# Editing an antibody against a phosphopantetheine-binding protein

The target is a phosphopantetheine-binding protein from Saccharophagus degradans, or possibly one domain of it.

Target sequence: MSDQKQELTSWVVSQVSQLLMISEEDISTQANFFELGLDSQDHMAIIADLNEKLGTQFKTKVVDEHGTIEKLVAYVVENANEAQAV

Starting antibody Fv, with heavy chain (HC) and light chain (LC) each numbered sequentially: VH: QVHLVQSGAEVKEPGSSVTVSCKASGGTFSNYVVSWVRQAPGQGLEWMGGIIPIFGKTTSAQRFQGRVTFTADESTTTVYMDLSSLRSDDTAVYYCARGPRAGIIKGEPFYRVLMDSWGQGTLVTVSS VL: EIVMTQSPATLSLSSGERATLSCRASRSIGTKLAWYQQKPGQAPRLLIYDASKLLTGFSARFAGSGSGTEFTLTISSLQSEDSAIYYCQQSYDPDLPTFGQGTKVEIK

In silico complex, binder last:
């Protein structure tokens, strides 16, 4: 019922885990990205990888405006069809 | 990536102190977990402690408490280890190492101690 | 203090053989285990973190596995450049990370 949301959450957690070199179980989905230690280059990398995964063209500011894993995933799931690449 | 350069080898008398410096180029220490690790000749690795400069957080292994101090100078991108009351079994190579970035969640540091960038090591010899 | 115990102390194998290194923790550490490679005269290099995640720049011949108290580093086809001492390190306790005593891997 939120399988798409749960799947994307797990994927974003995996990306953050690789960027920070910490276990996925240690990553709070409710902490904002800079509380986790991520910077603006990391935000760009997350959006770039997300767009590649989903075939979308979300702008990098989406991470700034939806600044937790939970908020980002919720926004992306709601808006993925409208953000599809041409 | 970041490059860590340590101060040169030292020969010290028992009872004296040593300061080993570690300077970063191509990066910073401020929001990173910095560790100090030593290795006596022919022996394994021993974690001594570390610092997260932006939080002012230092941690020392208990066997070194009271005689080791870790400091950072953000203006020169340099961290320091001061070890006092030297004795012959302090003869070792001393490494600085930088781990991944640290965060802060609900006012508490959020990190793991890993060492993905290492200095070249500094030999400290304490004469017998 | 979490004690990390490595075995064997020395592993002597022929080129191309499969090397298996063991690391045991004195209490459960989940997957919070790292492996380091140290060649003679060099600083250690981080090889694996979180038990199984290989760092960029190392051959896929290296693989880590395990959880809880039992961990393994495997080198699937030993090459001469793999001769080194390998250390495990628990990253479970951020206030007192500890190393194993090391396993020396050498080519016969």
């Amino acid at each position: 019922m939120s399988d798409q949301k749960q799947e994307l959450t797990s994927w974003v957690v995996s990306q953050v885990s690789q960027l920070l070199m910490i276990s996925e179980e240690d990553i709070s989905t409710q902490a904002n990205f800079f509380e986790l230690g991520l910077d603006s280059q990391d935000h760009m990398a997350i959006i770039a990888d997300l767009n590649e995964k989903l075939g979308t063209q979300f702008k990098t500011k989406v991470v700034d405006e939806h600044g937790t894993i939970e908020k980002l995933v919720a926004y992306v799931v709601e808006n993925a069809n409208e953000a599809q690449a041409v | 990536q970041v490059h860590l350069v340590q101060s040169g080898a030292e020969v010290k008398e028992p009872g004296s102190s040593v300061t080993v410096s570690c300077k970063a180029s191509g990066g910073t220490f401020s929001n990173y977990v910095v560790s100090w690790v030593r290795q006596a000749p022919g022996q394994g690795l021993e974690w001594m402690g570390g610092i997260i400069p932006i939080f002012g957080k230092t941690t020392s292994a208990q066997r070194f408490q009271g005689r080791v101090t870790f400091t950072a100078d953000e203006s020169t991108t340099t961290v320091y280890m001061d070890l006092s009351s030297l004795r012959s079994d302090d003869t070792a190579v001393y490494y600085c190492a930088r781990g991944p970035r640290a965060g802060i969640i609900k006012g508490e540091p959020f990190y793991r101690v890993l060492m993905d960038s290492w200095g070249q090591g500094t030999l400290v010899t304490v004469s017998s | 203090e979490i004690v990390m115990t490595q075995s064997p102390a020395t592993l002597s194998l022929s080129s191309g053989e499969r090397a298996t290194l063991s690391c045991r923790a004195s209490r459960s550490i989940g997957t919070k285990l790292a492996w380091y490679q140290q060649k003679p005269g060099q600083a250690p290099r981080l090889l694996i973190y979180d038990a199984s995640k290989l760092l960029t720049g190392f051959s896929a011949r290296f693989a880590g596995s395990g959880s809880g108290t039992e961990f393994t580093l495997t080198i699937s086809s030993l090459q001469s450049e793999d001769s080194a001492i390998y250390y495990c390190q628990q990253s479970y306790d951020p206030d007192l990370p500890t190393f194993g005593q090391g396993t020396k891997v050498e080519i016969k």

All structures and binding changes here come from computation, not measurement.

## 1. LC Thr31Ile

LC Thr31Ile brings a large predicted loss. The threonine in CDR-L1 only grazes target Ser23, and with isoleucine the antibody can no longer be placed reliably on the target. Losing a hydroxyl in this polar spot may matter, but so faint a contact does not explain the size of the drop.

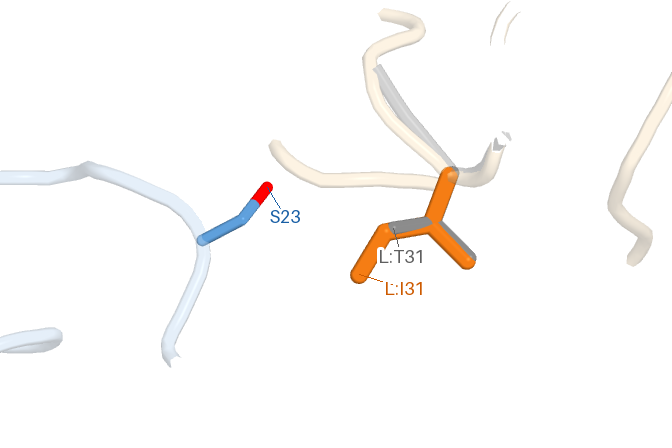
LC Thr31Ile near target Ser23, with the variant laid onto the earlier pose, the old side chain in gray, the new one in orange and the target in blue. Only one of the repeated predictions is pictured each time, with dashes for its possible hydrogen bonds; the text counts only contacts that most of the models share.

## 2. LC Tyr49Asp

LC Tyr49Asp scores far below the incumbent. This framework tyrosine rests against target Met21, while the aspartate variant has no dependable modelled pose. A short, charged side chain is probably a poor substitute for an aromatic ring beside a greasy methionine.

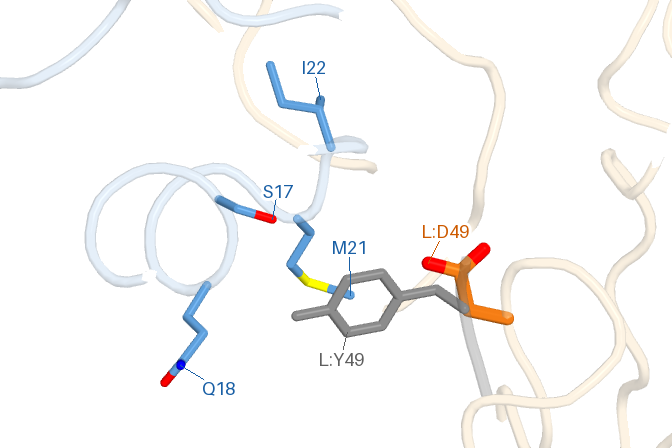
LC Tyr49Asp with target Ser17, Gln18, Met21 and Ile22.

## 3. HC Gly103Arg

HC Gly103Arg is expected to hurt badly. The CDR-H3 glycine skims target Glu35, Leu36 and Gly37, and arginine leaves the binding arrangement uncertain. Despite the nearby acid, there may be no room for a long side chain, or the loop may need glycine's flexibility.

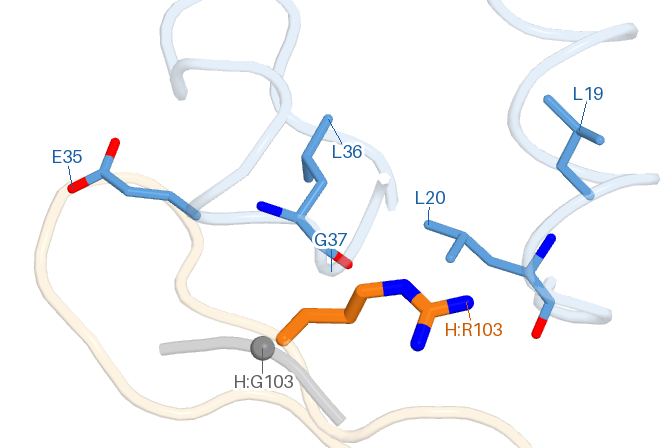
HC Gly103Arg, laid onto the earlier pose, near target Glu35, Leu36 and Gly37.

## 4. HC Phe110His

With HC Phe110His, the result is a clear predicted loss. The CDR-H3 phenylalanine lies against target Ile22, Asp26 and Leu36. Histidine stays against Asp26 and hydrogen-bonds to its backbone, but gives up Ile22 and Leu36. The new bond apparently cannot repay that lost hydrophobic packing.

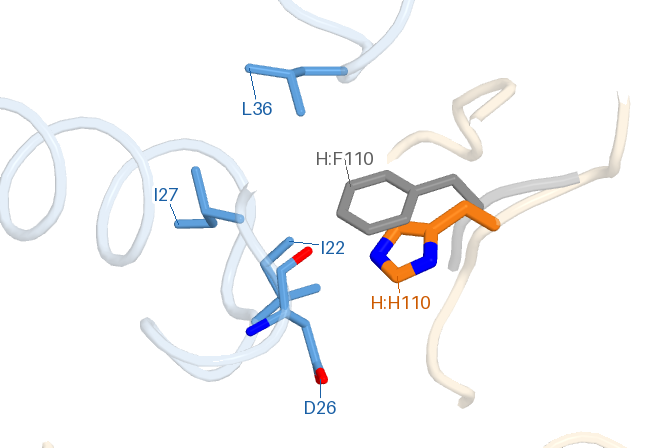
HC Phe110His with target Ile22, Asp26, Ile27 and Leu36.

## 5. HC Asp116Lys

HC Asp116Lys leaves predicted binding about level, so the incumbent stays. Both side chains touch target Met21 from this CDR-H3 position. Since reversing the charge does so little, the contact seems not to depend on it.

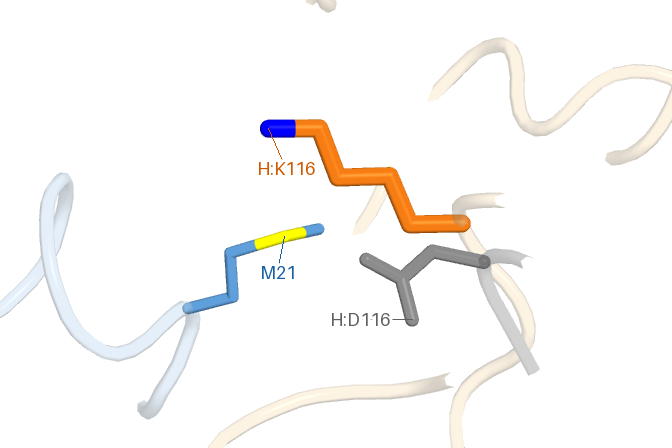
HC Asp116Lys beside target Met21.

## 6. HC Arg101Asn

A steep predicted loss follows HC Arg101Asn. Arginine reaches from CDR-H3 to form salt bridges with target Asp39 and Asp42. Asparagine is shorter and neutral, so it cannot supply that pairing, which likely explains why the model finds no convincing complex.

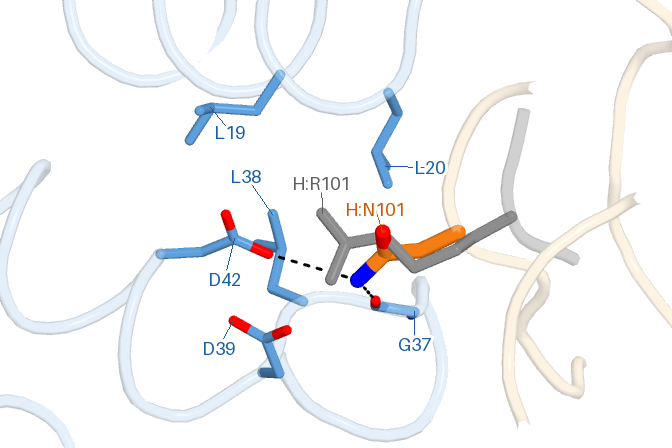
HC Arg101Asn with target Leu19, Leu20, Asp39 and Asp42.

## 7. HC Leu114Met

HC Leu114Met scores below the incumbent. Either residue meets target Met21 from CDR-H3, but other contacts shift: LC Lys53 gains a salt bridge to target Glu24, while HC Phe110 loses touch with target Leu36. Leucine's compact, branched shape may hold the loop in a better position.

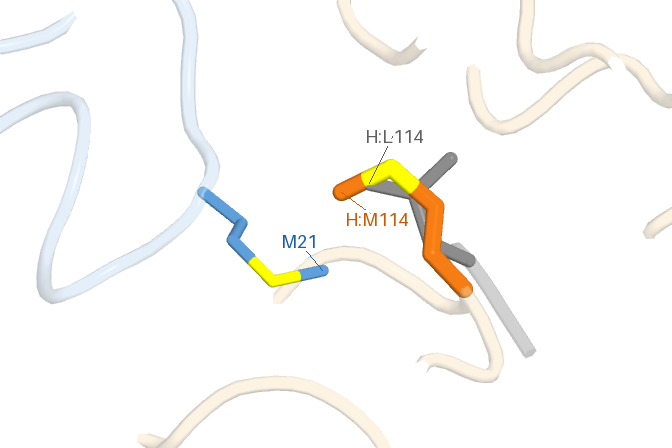
HC Leu114Met beside target Met21.

## 8. HC Phe110Ile

HC Phe110Ile is expected to hurt a great deal. Phenylalanine spans target Ile22, Asp26 and Leu36, whereas isoleucine yields no trustworthy pose. Taken with histidine, this suggests that neither a ring nor hydrophobicity alone is enough, and that the site suits a large, flat, nonpolar group.

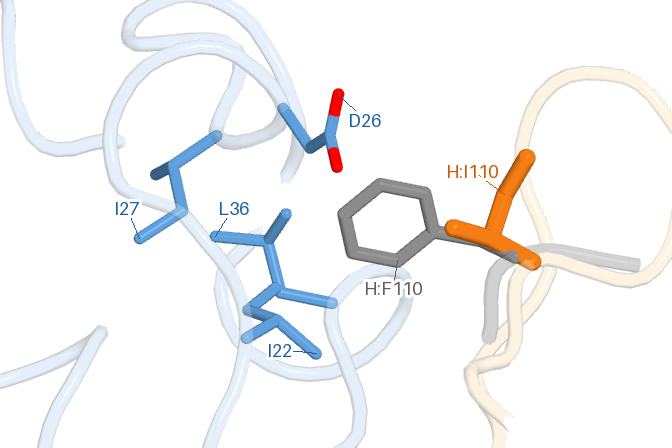
HC Phe110Ile with target Ile22, Asp26, Ile27 and Leu36.

## 9. HC Arg101Tyr

HC Arg101Tyr lands far below the incumbent in the predictions. Tyrosine cannot reproduce the salt bridges to target Asp39 and Asp42, and the docking again becomes uncertain. With both a small and a bulky neutral replacement faring poorly, positive charge looks like the missing ingredient.

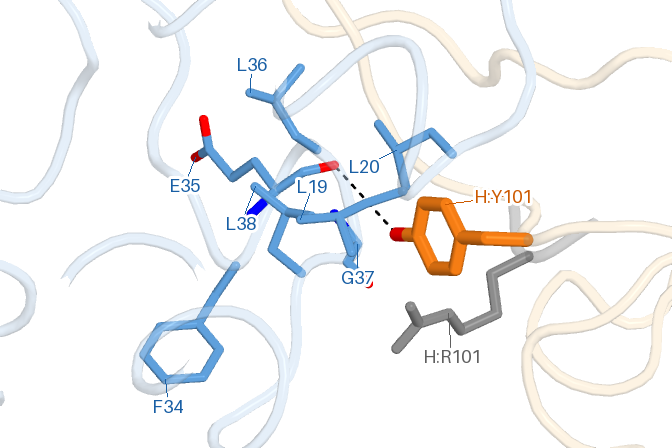
HC Arg101Tyr with target Leu19, Leu20, Glu35 and Leu36.

## 10. HC Pro100Asn

HC Pro100Asn gives a predicted gain and joins the incumbent. Proline sits against target Met21, while asparagine hydrogen-bonds to the backbone of target Leu20. Proline has no hydrogen-bond donor, so the benefit plausibly comes from engaging that backbone, though freeing CDR-H3 from a rigid ring could also contribute.

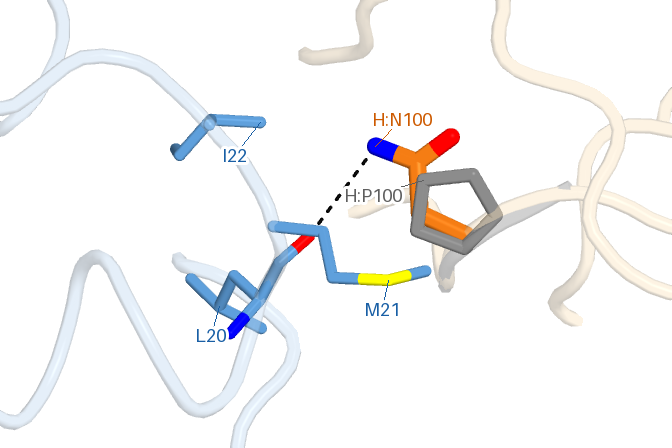
HC Pro100Asn with target Leu20, Met21 and Ile22.

## 11. LC Tyr49Trp

LC Tyr49Trp scores above the incumbent and is carried forward alongside HC Asn100. Where tyrosine meets only target Met21, tryptophan also reaches target Gln18 and Ile22. The broader ring probably covers this patch more fully, outweighing the loss of packing between HC Asp116 and target Met21. That fits the aspartate result, where removing the ring is costly.

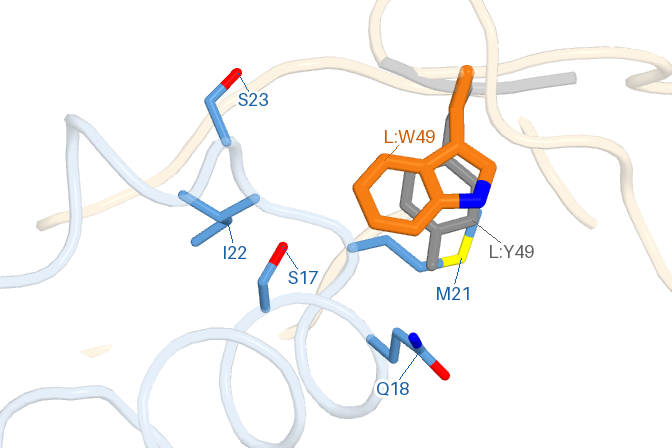
LC Tyr49Trp with target Gln18, Met21 and Ile22.

## 12. LC Lys32His

LC Lys32His makes little predicted difference and is not kept. The CDR-L1 lysine forms salt bridges with target Glu25 and Asp26. Histidine instead leans on Asp26 and hydrogen-bonds to it, which appears to be a roughly even trade.

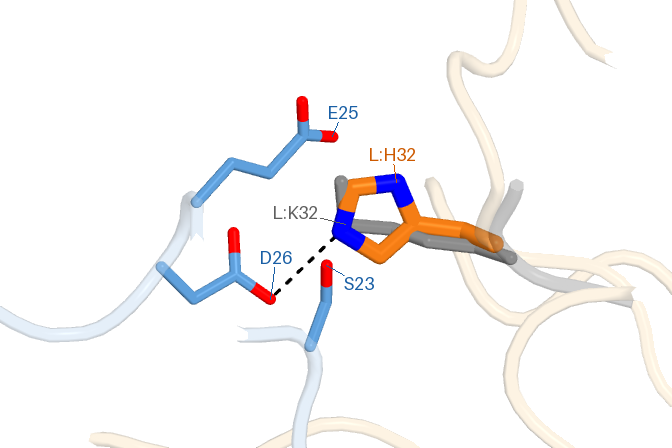
LC Lys32His with target Ser23, Glu25 and Asp26.

## 13. HC Leu114Arg

For HC Leu114Arg, the predicted loss is large. Arginine keeps leucine's contact with target Met21 and adds a hydrogen bond to its backbone, and LC Lys32 gains contact with target Ser23. However, HC Asn100 loses the bond to the Met21 backbone that it has in the incumbent. HC Ile105 also slips off target Glu35, and HC Phe110 off target Leu36. As with methionine, a longer side chain here seems to unsettle the rest of CDR-H3.

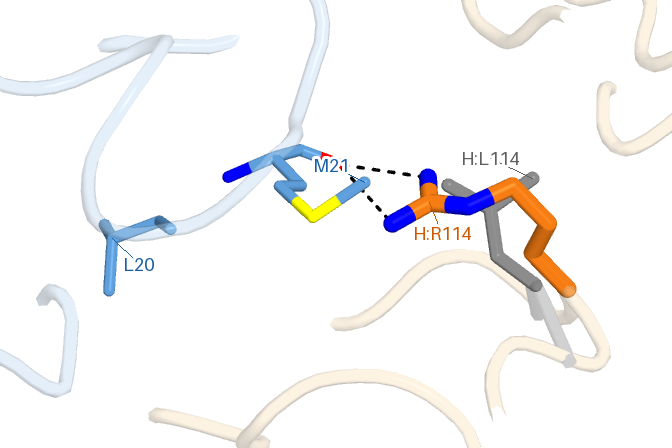
HC Leu114Arg with target Leu20 and Met21.

## 14. HC Asp116Gly

HC Asp116Gly scores about the same as the incumbent, which stands. By now the aspartate only brushes target Met21, and glycine makes no lasting contact. Together with the lysine result, this suggests that the side chain contributes little.

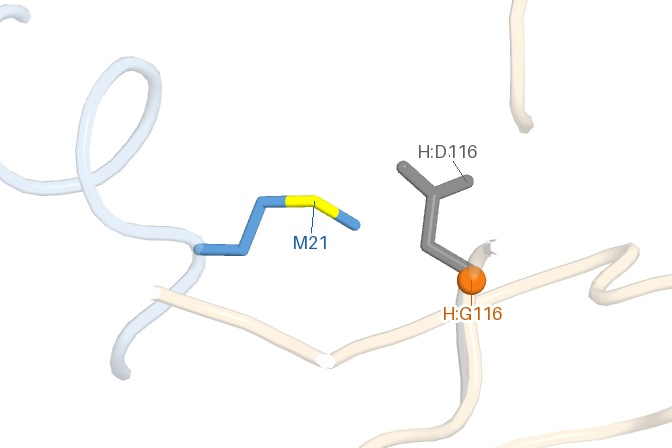
HC Asp116Gly near target Met21.

## 15. LC Leu55Pro

LC Leu55Pro is expected neither to help nor to hurt much, and is left out. The CDR-L2 leucine is only just within reach of target Met21, and proline has no consistent contact with the target. There is apparently little here to lose.

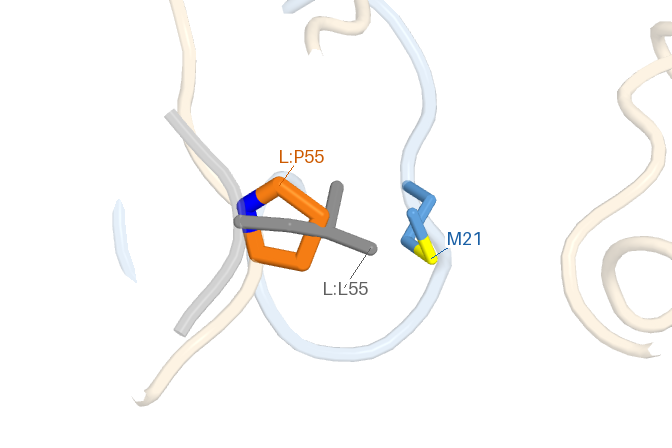
LC Leu55Pro near target Met21.

## The final design

The best design carries HC Pro100Asn and LC Tyr49Trp. It scores far above the starting antibody, although confidence in its modelled interface is only moderate.

Final sequence: VH: QVHLVQSGAEVKEPGSSVTVSCKASGGTFSNYVVSWVRQAPGQGLEWMGGIIPIFGKTTSAQRFQGRVTFTADESTTTVYMDLSSLRSDDTAVYYCARGNRAGIIKGEPFYRVLMDSWGQGTLVTVSS VL: EIVMTQSPATLSLSSGERATLSCRASRSIGTKLAWYQQKPGQAPRLLIWDASKLLTGFSARFAGSGSGTEFTLTISSLQSEDSAIYYCQQSYDPDLPTFGQGTKVEIK

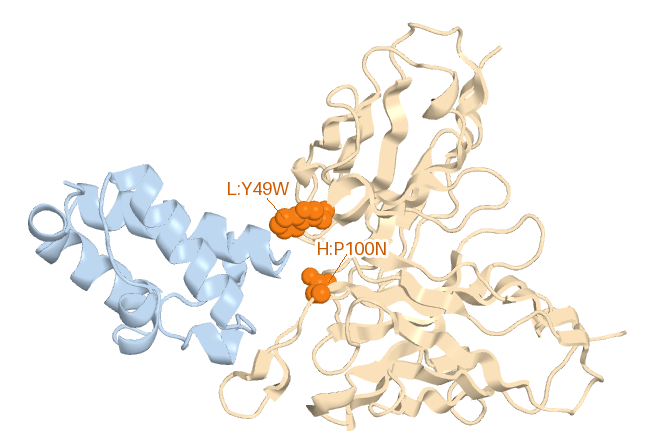
The final complex, with the target in pale blue, the antibody in pale orange and the side chains that differ from the start as orange spheres.

## What this target wants

The predictions favor close coverage of the surface around target Met21 and Ile22. That means a broad aromatic at LC 49, with tryptophan the best tried, leucine against Met21 at HC 114, and phenylalanine at HC 110 to span target Ile22 and Leu36. At HC 100, they prefer asparagine, which bonds to the backbone of target Leu20 and Met21.

They also favor matching the target's acids. HC Arg101 pairs with target Asp39 and Asp42, and in the final model also bonds to the target Leu19 backbone. LC 32 can address target Asp26 with either lysine or histidine. Other modelled contacts go untested: HC Arg112 with target Asp26, HC Ile104 and Ile105 with target Glu35, and LC Asp50 with target Ser23.

The predictions argue against neutral residues at HC 101, smaller side chains at HC 110 or LC 49, and longer ones at HC 114, even when a new polar contact appears. Light contact is no guarantee of freedom either: HC 116 and LC 55 tolerate the edits tried, but arginine at HC 103 and isoleucine at LC 31 are best avoided.